Target, an Hpt domain from Bacillota: MNIQEFYDSIDESYENVSSRMMGNQKLVEKFVRKFLDDPTYEQIKEAVDKMDYDEILRTTHTMKGIASNLEFTHLQQKSAKAVDMIRAGQREEVLPVIGEIEKEYQKVIEQIQKLD

Starting design, an 80-residue minibinder: MEEEIEEIIKELLKEFKENPEKIVEELADLQPYFKEFVAENPEEYREEYKELYKYLERKEYELSDKAVAIKYILRVFLDD

Folding the sequences together gives this model.
């Protein structure tokens, strides 16, 4: 699967990310492959296990920024929702949103593993 | 990348220590060019990247969305 097919498989826009990376397909591929090794999702899970809401806020904010950088808009929106809820004091209601982040994250990771 | 933009990024990296918050925001406004710059110059400015990354780690709970993206760019190349 090439990088254009990858973005299609997760319902995201290769044109948008390519535009942001000056048309540099190899650079897009480098950032996408590095997402496999990024510790942020595991850090979200650890923070949730500890009920450490400051850490949940930090790690979901990091995921929001990474997803924005890669044009993973579904993951970005779910991460942003978690950030907004914690900042608004809606901490106990965030767990279903963390579940949404997990589903999108797993979808993305599965498809990255199919890149040539 | 245009030579003009490359020189702007070099100046921002040199000035970082004197006004780190401002320089981070200016690099974030140039984010696509900064990504390309780091990709093309991963070793030449490595000390500057490490210092900028260390600053962003210390400020992690206070970072703007754009500054988080700069931190991620640097992490990608410093882990190499």
């Amino acid at each position: 699967m090439n990088i254009q097919e990858f973005y299609d498989s997760i319902d995201e826009s290769y044109e948008n990310v390519s535009s942001r990376m000056m048309g540099n397909q190899k650079l897009v591929e480098k950032f996408v492959r590095k997402f496999l090794d990024d510790p942020t999702y595991e850090q979200i899970k650890e923070a949730v296990d500890k009920m450490d809401y400051d850490e949940i806020l930090r790690t979901t904010h990091t995921m929001k920024g990474i997803a924005s950088n890669l044009e993973f808009t579904h993951l970005q929106q779910k991460s942003a929702k978690a950030v907004d809820m914690i900042r608004a004091g809606q901490r106990e209601e965030v767990l279903p949103v963390i579940g949404e982040i997990e589903k999108e994250y797993q979808k993305v990771i599965e498809q990255i593993q199919k890149l040539d | 990348m245009e030579e003009e933009i490359e020189e702007i990024i070099k100046e921002l990296l040199k000035e970082f220590k004197e006004n780190p918050e401002k320089i981070v925001e200016e690099l974030a406004d140039l984010q696509p060019y900064f990504k390309e710059f780091v990709a093309e110059n991963p070793e030449e400015y490595r000390e500057e990247y490490k210092e900028l990354y260390k600053y962003l780690e210390r400020k992690e709970y206070e970072l703007s969305d754009k500054a988080v993206a700069i931190k991620y760019i640097l992490r990608v190349f410093l882990d190499d």

The site is mostly helical. It combines a hydrophobic patch around target Phe31 and Ile66 with charged and polar target residues, including Lys30, Lys34, Asp38, Arg58, His61 and Lys64. The binder's fourth helix lies across this surface, the loop before that helix meets target Arg58, and the second helix touches target Met21 and Met22.

All structures and effects described here are computed predictions, plausible but not verified by measurement. Every mutation is in the binder, and each mutant is compared with the baseline, the best design up to that point.

## Position 60

Problem: What happens on mutating glutamate 60 to tryptophan, in the loop before the fourth helix?

Solution: The mutant is expected to be a much weaker binder and is dropped. Binder Glu60 lies against target Arg58 and forms a salt bridge with it. With Trp60, the binder cannot be placed reliably. Tryptophan removes the negative charge and adds a bulky ring, either of which could be responsible.

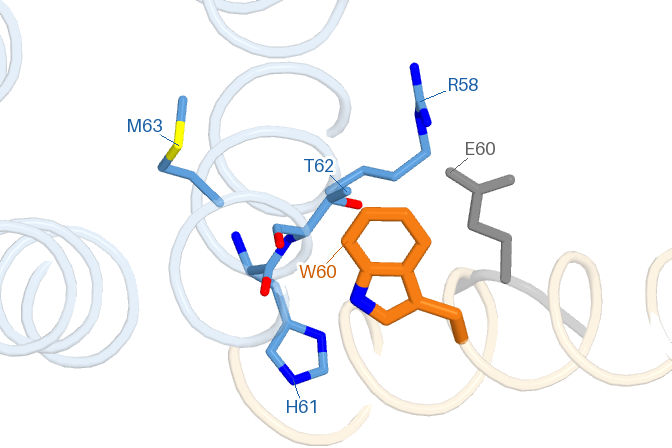
Glutamate 60 to tryptophan, laid onto the baseline pose, with the old side chain in gray, the new one in orange and target Arg58, His61, Thr62 and Met63 in blue. Throughout, dashed lines are the polar contacts of just the one model drawn; the text follows the consensus of the predictions, so the two can differ.

## Positions 61, 64 and 72

Problem: What is the effect of tyrosine 61 to histidine and serine 64 to tyrosine in the loop, with tyrosine 72 to methionine in the fourth helix?

Solution: Together they are predicted to destabilize the complex greatly, and none is kept. Binder Tyr61 hydrogen-bonds to target Glu55, while binder Ser64 only grazes target His61. Binder Tyr72 rests against target Phe31, Ile66 and Asn69 and hydrogen-bonds to the Phe31 backbone. Methionine lacks both its ring and its hydroxyl, but with three mutations and no dependable pose, the blame cannot be assigned.

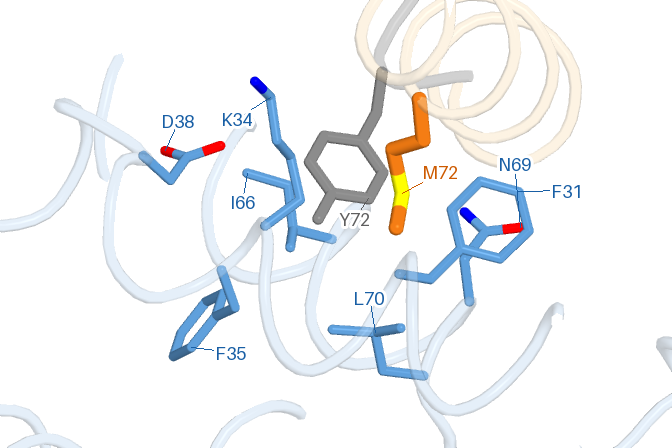
Tyrosine 72 to methionine, among target residues including Phe31, Phe35, Ile66 and Asn69.

## Position 76

Problem: How does valine 76 to tryptophan, in the fourth helix, affect the design?

Solution: It is predicted to be strongly deleterious, so valine stays. Binder Val76 fits against target Phe31, Lys30 and Lys34, where an aromatic ring and the lysines' hydrocarbon stems suit a nonpolar partner. The mutant's placement is uncertain, but tryptophan is probably too large for this space.

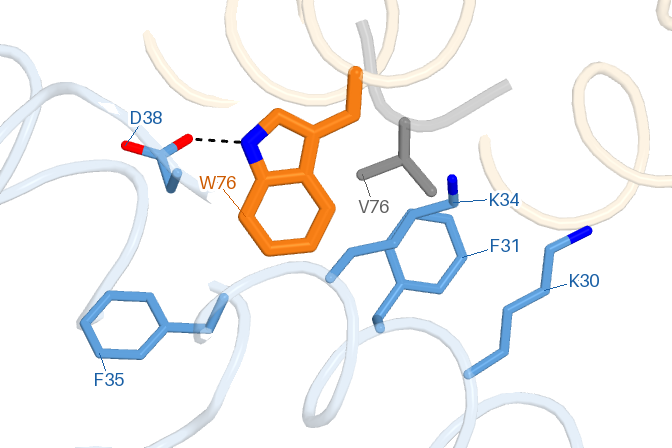
Valine 76 to tryptophan, with target Lys30, Phe31, Lys34, Phe35 and Asp38.

## Positions 31, 60 and 77

Problem: What follows from glutamine 31 to lysine in the second helix, glutamate 60 to glutamine in the loop and phenylalanine 77 to tyrosine in the fourth helix?

Solution: The combination is predicted to be neutral, and the baseline stands. Binder Lys31 brings a positive charge near target Arg20, which glutamine only brushes. Binder Gln60 holds target Arg58 by a hydrogen bond instead of a salt bridge, and binder Tyr77 covers target Lys30 and Phe31 as phenylalanine does. Binder Lys35 gains a hydrogen bond to target Asn69. Small gains and losses may cancel.

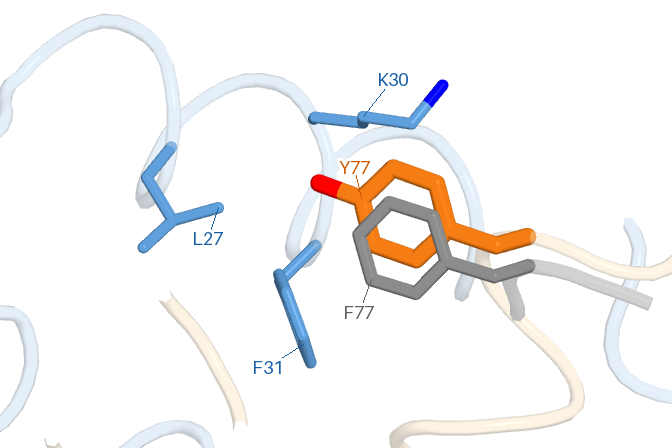
Phenylalanine 77 to tyrosine, beside target Leu27, Lys30 and Phe31.

## Position 65

Problem: What does aspartate 65 to isoleucine do in the fourth helix?

Solution: It is predicted to destabilize the complex severely and is discarded. Binder Asp65 hydrogen-bonds to target His61 and forms a salt bridge with target Lys64. An isoleucine side chain can do neither, which may explain why no convincing bound arrangement emerges.

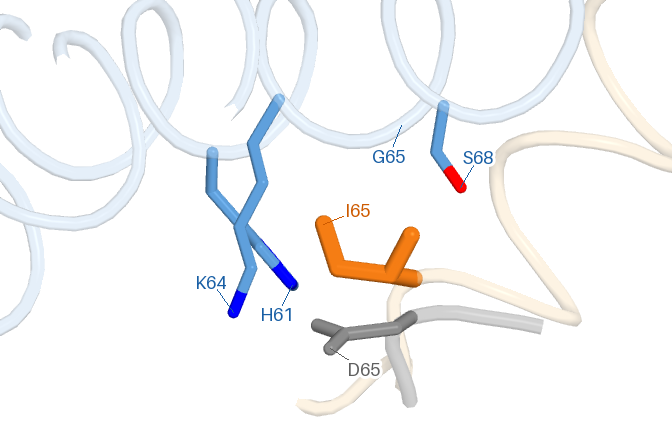
Aspartate 65 to isoleucine, laid onto the baseline pose, with target His61, Lys64, Gly65 and Ser68.

## Position 61

Problem: How does the loop mutation tyrosine 61 to serine fare?

Solution: This mutant is expected to be a weaker binder, and tyrosine remains. Binder Tyr61 leans on target Asp54 and Arg58 while hydrogen-bonding to target Glu55. Serine keeps a hydroxyl but is probably too short to reach these partners, although its pose is too uncertain to confirm that.

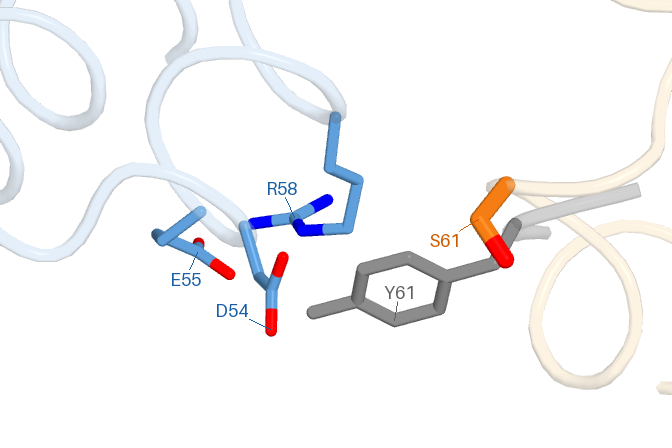
Tyrosine 61 to serine, with target Asp54, Glu55 and Arg58.

## Position 69

Problem: What comes of alanine 69 to glycine, within the fourth helix?

Solution: It is predicted to be beneficial, and Gly69 enters the baseline. Both residues make only slight contact with target Asn69, so the differences lie elsewhere. Binder Lys35 gains a hydrogen bond to target Asn69, and binder Tyr72 gains one to the backbone of target Phe35. Binder Lys71 is no longer near the like charge of target Arg58, though binder Arg75 now approaches target Lys34. Glycine usually costs helix stability, but removing the methyl group may let this helix settle better against the target.

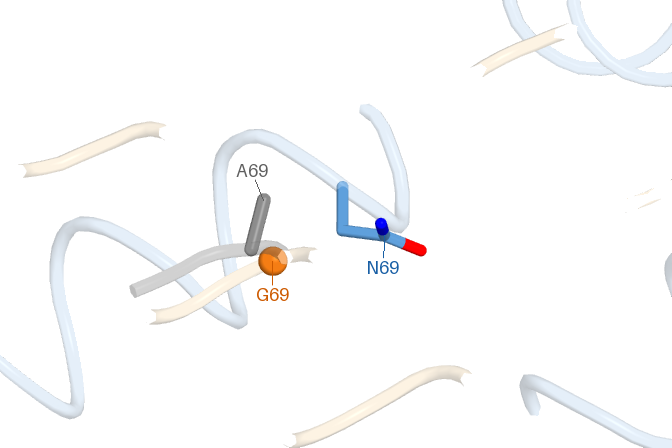
Alanine 69 to glycine, next to target Asn69.

## Position 11

Problem: What is the result of glutamate 11 to arginine, in the first helix?

Solution: The charge reversal is predicted to be neutral and is not adopted. Neither residue has a lasting contact with the target, which likely explains the indifference. A new contact between binder Glu36 and target Met22 brings no evident advantage.

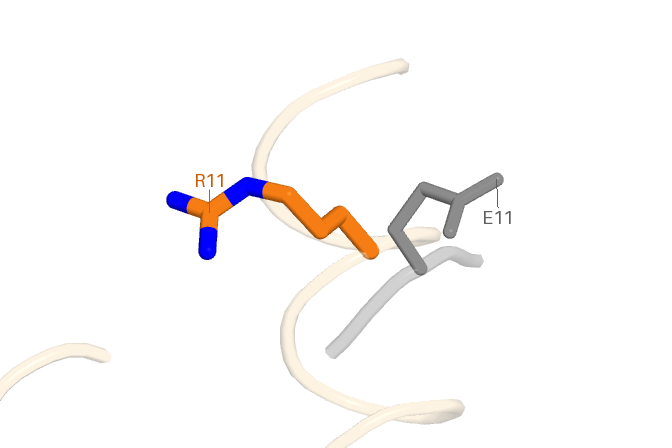
Glutamate 11 to arginine, with no target residue close enough to draw.

## Position 60 again

Problem: How does the design respond to glutamate 60 to threonine in the loop?

Solution: The mutation is predicted to destabilize the complex, so glutamate stays. Binder Thr60 still touches target Arg58, but the salt bridge is gone. Taken with the tryptophan and glutamine mutants, this suggests that the position suits a flexible polar side chain long enough to bond with the arginine.

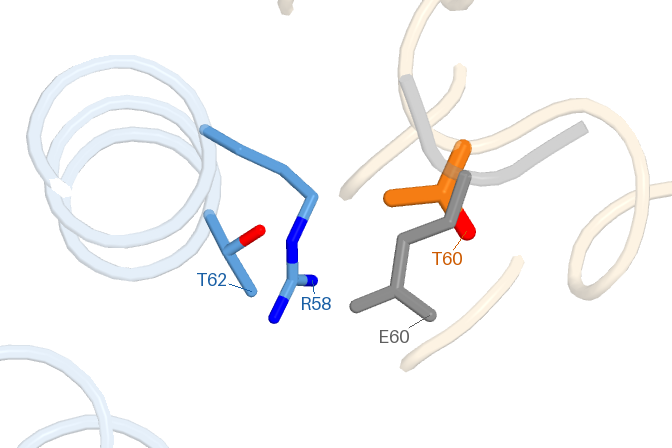
Glutamate 60 to threonine, with target Arg58 and Thr62.

## Positions 73, 76 and 77

Problem: What happens when the fourth helix takes isoleucine 73 to leucine, valine 76 to aspartate and phenylalanine 77 to tyrosine?

Solution: The result is expected to be a far weaker binder and is set aside. All three original residues touch target Phe31, and the mutant has no trustworthy pose. Binder Asp76 is a reasonable suspect, because burying a charge against an aromatic ring is costly even with lysines nearby, but it is not tested alone.

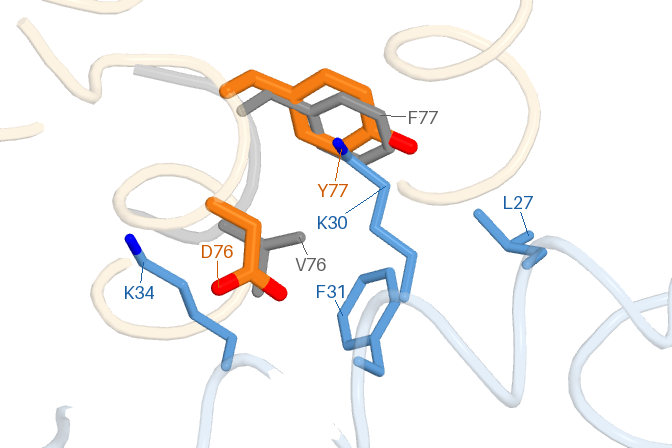
Valine 76 to aspartate and phenylalanine 77 to tyrosine, laid onto the baseline pose, with target Leu27, Lys30, Phe31 and Lys34.

## Position 61 again

Problem: What is the effect of tyrosine 61 to asparagine in the loop?

Solution: It is predicted to be deleterious, leaving the baseline unchanged. Binder Asn61 keeps contact with target Arg58 but loses the hydrogen bond to target Glu55. As with serine, a small polar side chain seems unable to replace the reach of tyrosine.

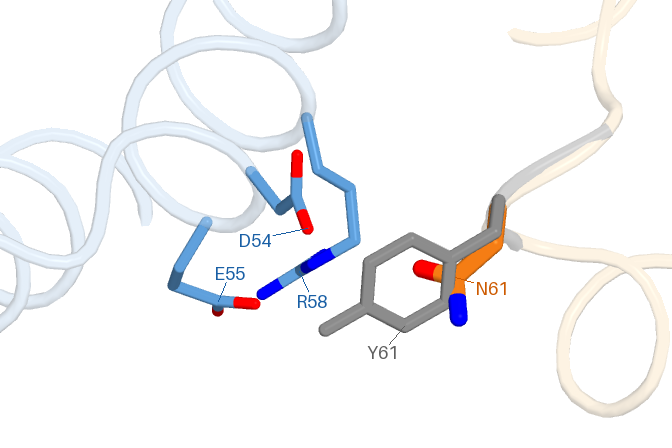
Tyrosine 61 to asparagine, near target Asp54, Glu55 and Arg58.

## Position 75

Problem: How does arginine 75 to glutamate, in the fourth helix, turn out?

Solution: This mutation is predicted to be highly deleterious and is rejected. Binder Arg75 forms a salt bridge with target Asp38, and it rests on target Lys34 and hydrogen-bonds to its backbone despite their like charges. Binder Glu75 loses these contacts and sits near target Asp38, probably turning attraction into repulsion.

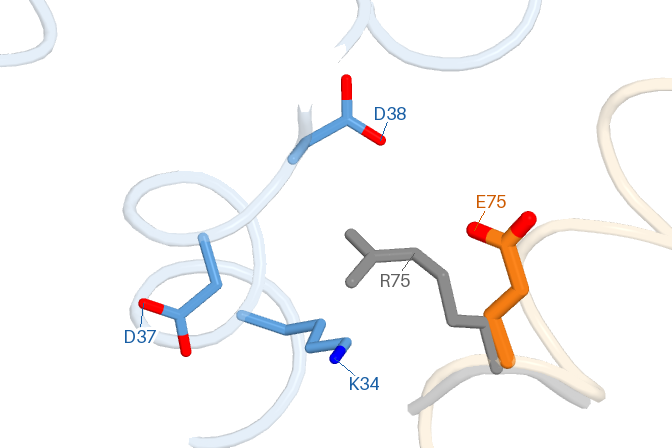
Arginine 75 to glutamate, with target Lys34, Asp37 and Asp38.

## Positions 39, 63 and 73

Problem: What follows from alanine 39 to asparagine in the second helix, leucine 63 to phenylalanine in the loop and isoleucine 73 to leucine in the fourth helix?

Solution: The set is predicted to stabilize the complex, and all three join the baseline. Where binder Leu63 only skims target His61, Phe63 lies against target Leu57, Arg58 and His61, and its backbone hydrogen-bonds to that histidine. Binder Asn39 makes fuller contact with target Leu27, and binder Leu73 stays on target Phe31. Binder Glu62 replaces Glu60 against target Arg58, while binder Lys35 loses target Met21 and Asn69. The broader packing may outweigh those losses, though this mutant cannot single out a cause.

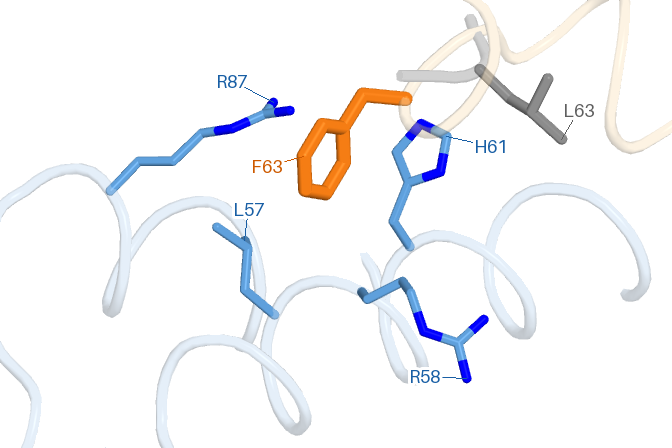
Leucine 63 to phenylalanine, with target Leu57, Arg58, His61 and Arg87.

## Positions 31, 36 and 63

Problem: What do glutamine 31 to asparagine and glutamate 36 to arginine in the second helix do alongside phenylalanine 63 to leucine in the loop?

Solution: They are predicted to destabilize the complex greatly and are not kept. Binder Asn31 loses glutamine's hydrogen bond to target Asn69, and binder Leu63 gives up the contacts of Phe63, hardly reaching target His61. Binder Arg36 settles on target Met22, and binder Glu60 and Tyr61 regain their bonds to target Arg58 and Glu55, apparently without compensating. This fits a useful role for Phe63 but does not isolate it.

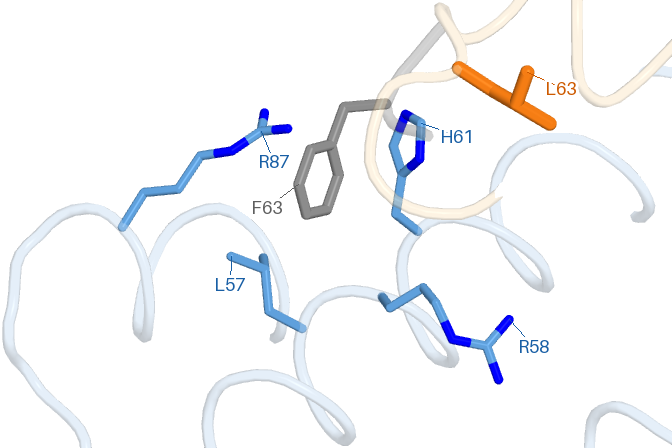
Phenylalanine 63 to leucine, beside target Leu57, Arg58, His61 and Arg87.

## Positions 36, 62 and 68

Problem: What comes of glutamate 36 to glutamine in the second helix, glutamate 62 to aspartate in the loop and valine 68 to isoleucine in the fourth helix?

Solution: The mutant is expected to be a weaker binder, so the baseline holds. Binder position 36 remains peripheral, while the shorter Asp62 loses target Arg58. Binder Ile68 adds target His61 to valine's contacts with target Thr62 and Gly65. Meanwhile, binder Phe63 loses target Leu57, Arg58 and the hydrogen bond to His61. Crowding by isoleucine or the shortening at position 62 may shift the loop.

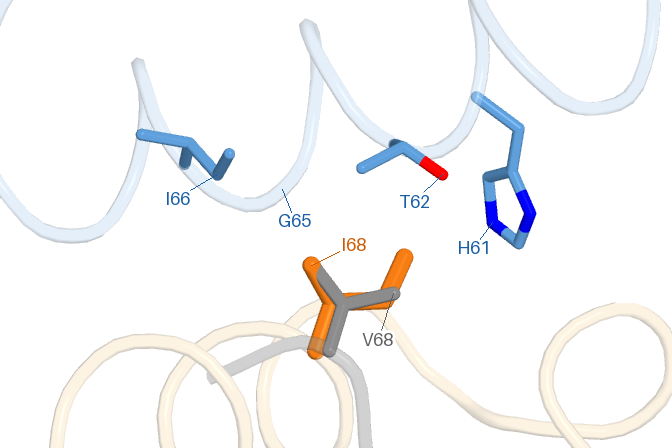
Valine 68 to isoleucine, with target His61, Thr62, Gly65 and Ile66.

## Position 73

Problem: How does leucine 73 to threonine, in the fourth helix, affect the design?

Solution: This mutant is expected to be a stronger binder and becomes the baseline. Binder Thr73 touches target Phe31 as leucine does, and binder Lys35 recovers its hydrogen bond to target Asn69. The smaller, more polar side chain may leave room for that bond, although its own contacts do not explain the gain.

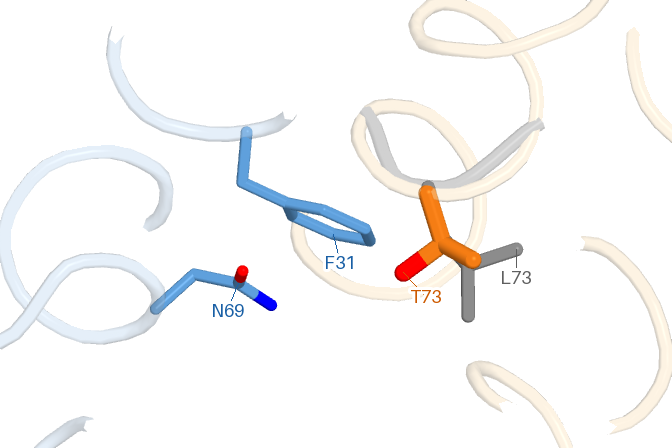
Leucine 73 to threonine, with target Phe31 and Asn69.

## What the predictions favor

The best design overall carries alanine 39 to asparagine, leucine 63 to phenylalanine, alanine 69 to glycine and isoleucine 73 to threonine. It is expected to be a much stronger binder than the starting design, and its interface is modelled with confidence.

Final sequence: MEEEIEEIIKELLKEFKENPEKIVEELADLQPYFKEFVNENPEEYREEYKELYKYLERKEYEFSDKAVGIKYTLRVFLDD

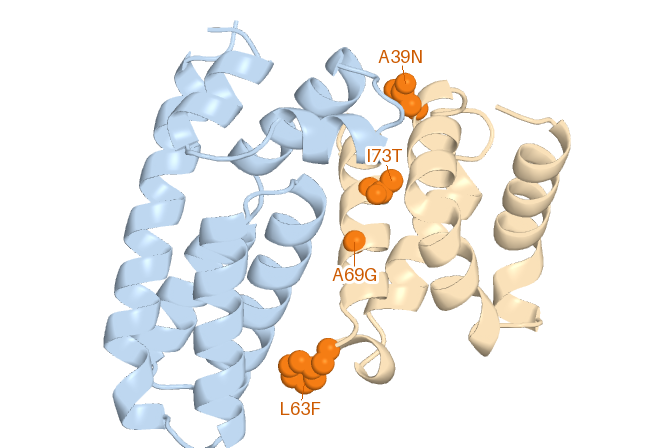
The whole final complex, with the target in pale blue, the binder in pale orange and side chains that differ from the start as orange spheres.

The predictions favor a fourth helix fitted closely around target Phe31, with aromatic binder residues at 72 and 77, compact valines at 68 and 76, threonine at 73 and glycine at 69. Complementary charges flank this patch: binder Asp65 pairs with target Lys64, and binder Arg75 with target Asp37 and Asp38. The second helix adds contacts with target Met22, Leu27 and Asn69.

In the binder's loop, the favored arrangement sets Glu62 on target Arg58 and Phe63 across target Leu57, Arg58 and His61, though the evidence comes from combined mutations. With leucine at 63, binder Glu60 and Tyr61 hold this region, and shortening either is predicted to weaken binding. The predictions also argue against tryptophan at binder position 60 or 76, a hydrophobic residue at 65, and a negative charge at 75 or, less certainly, at 76.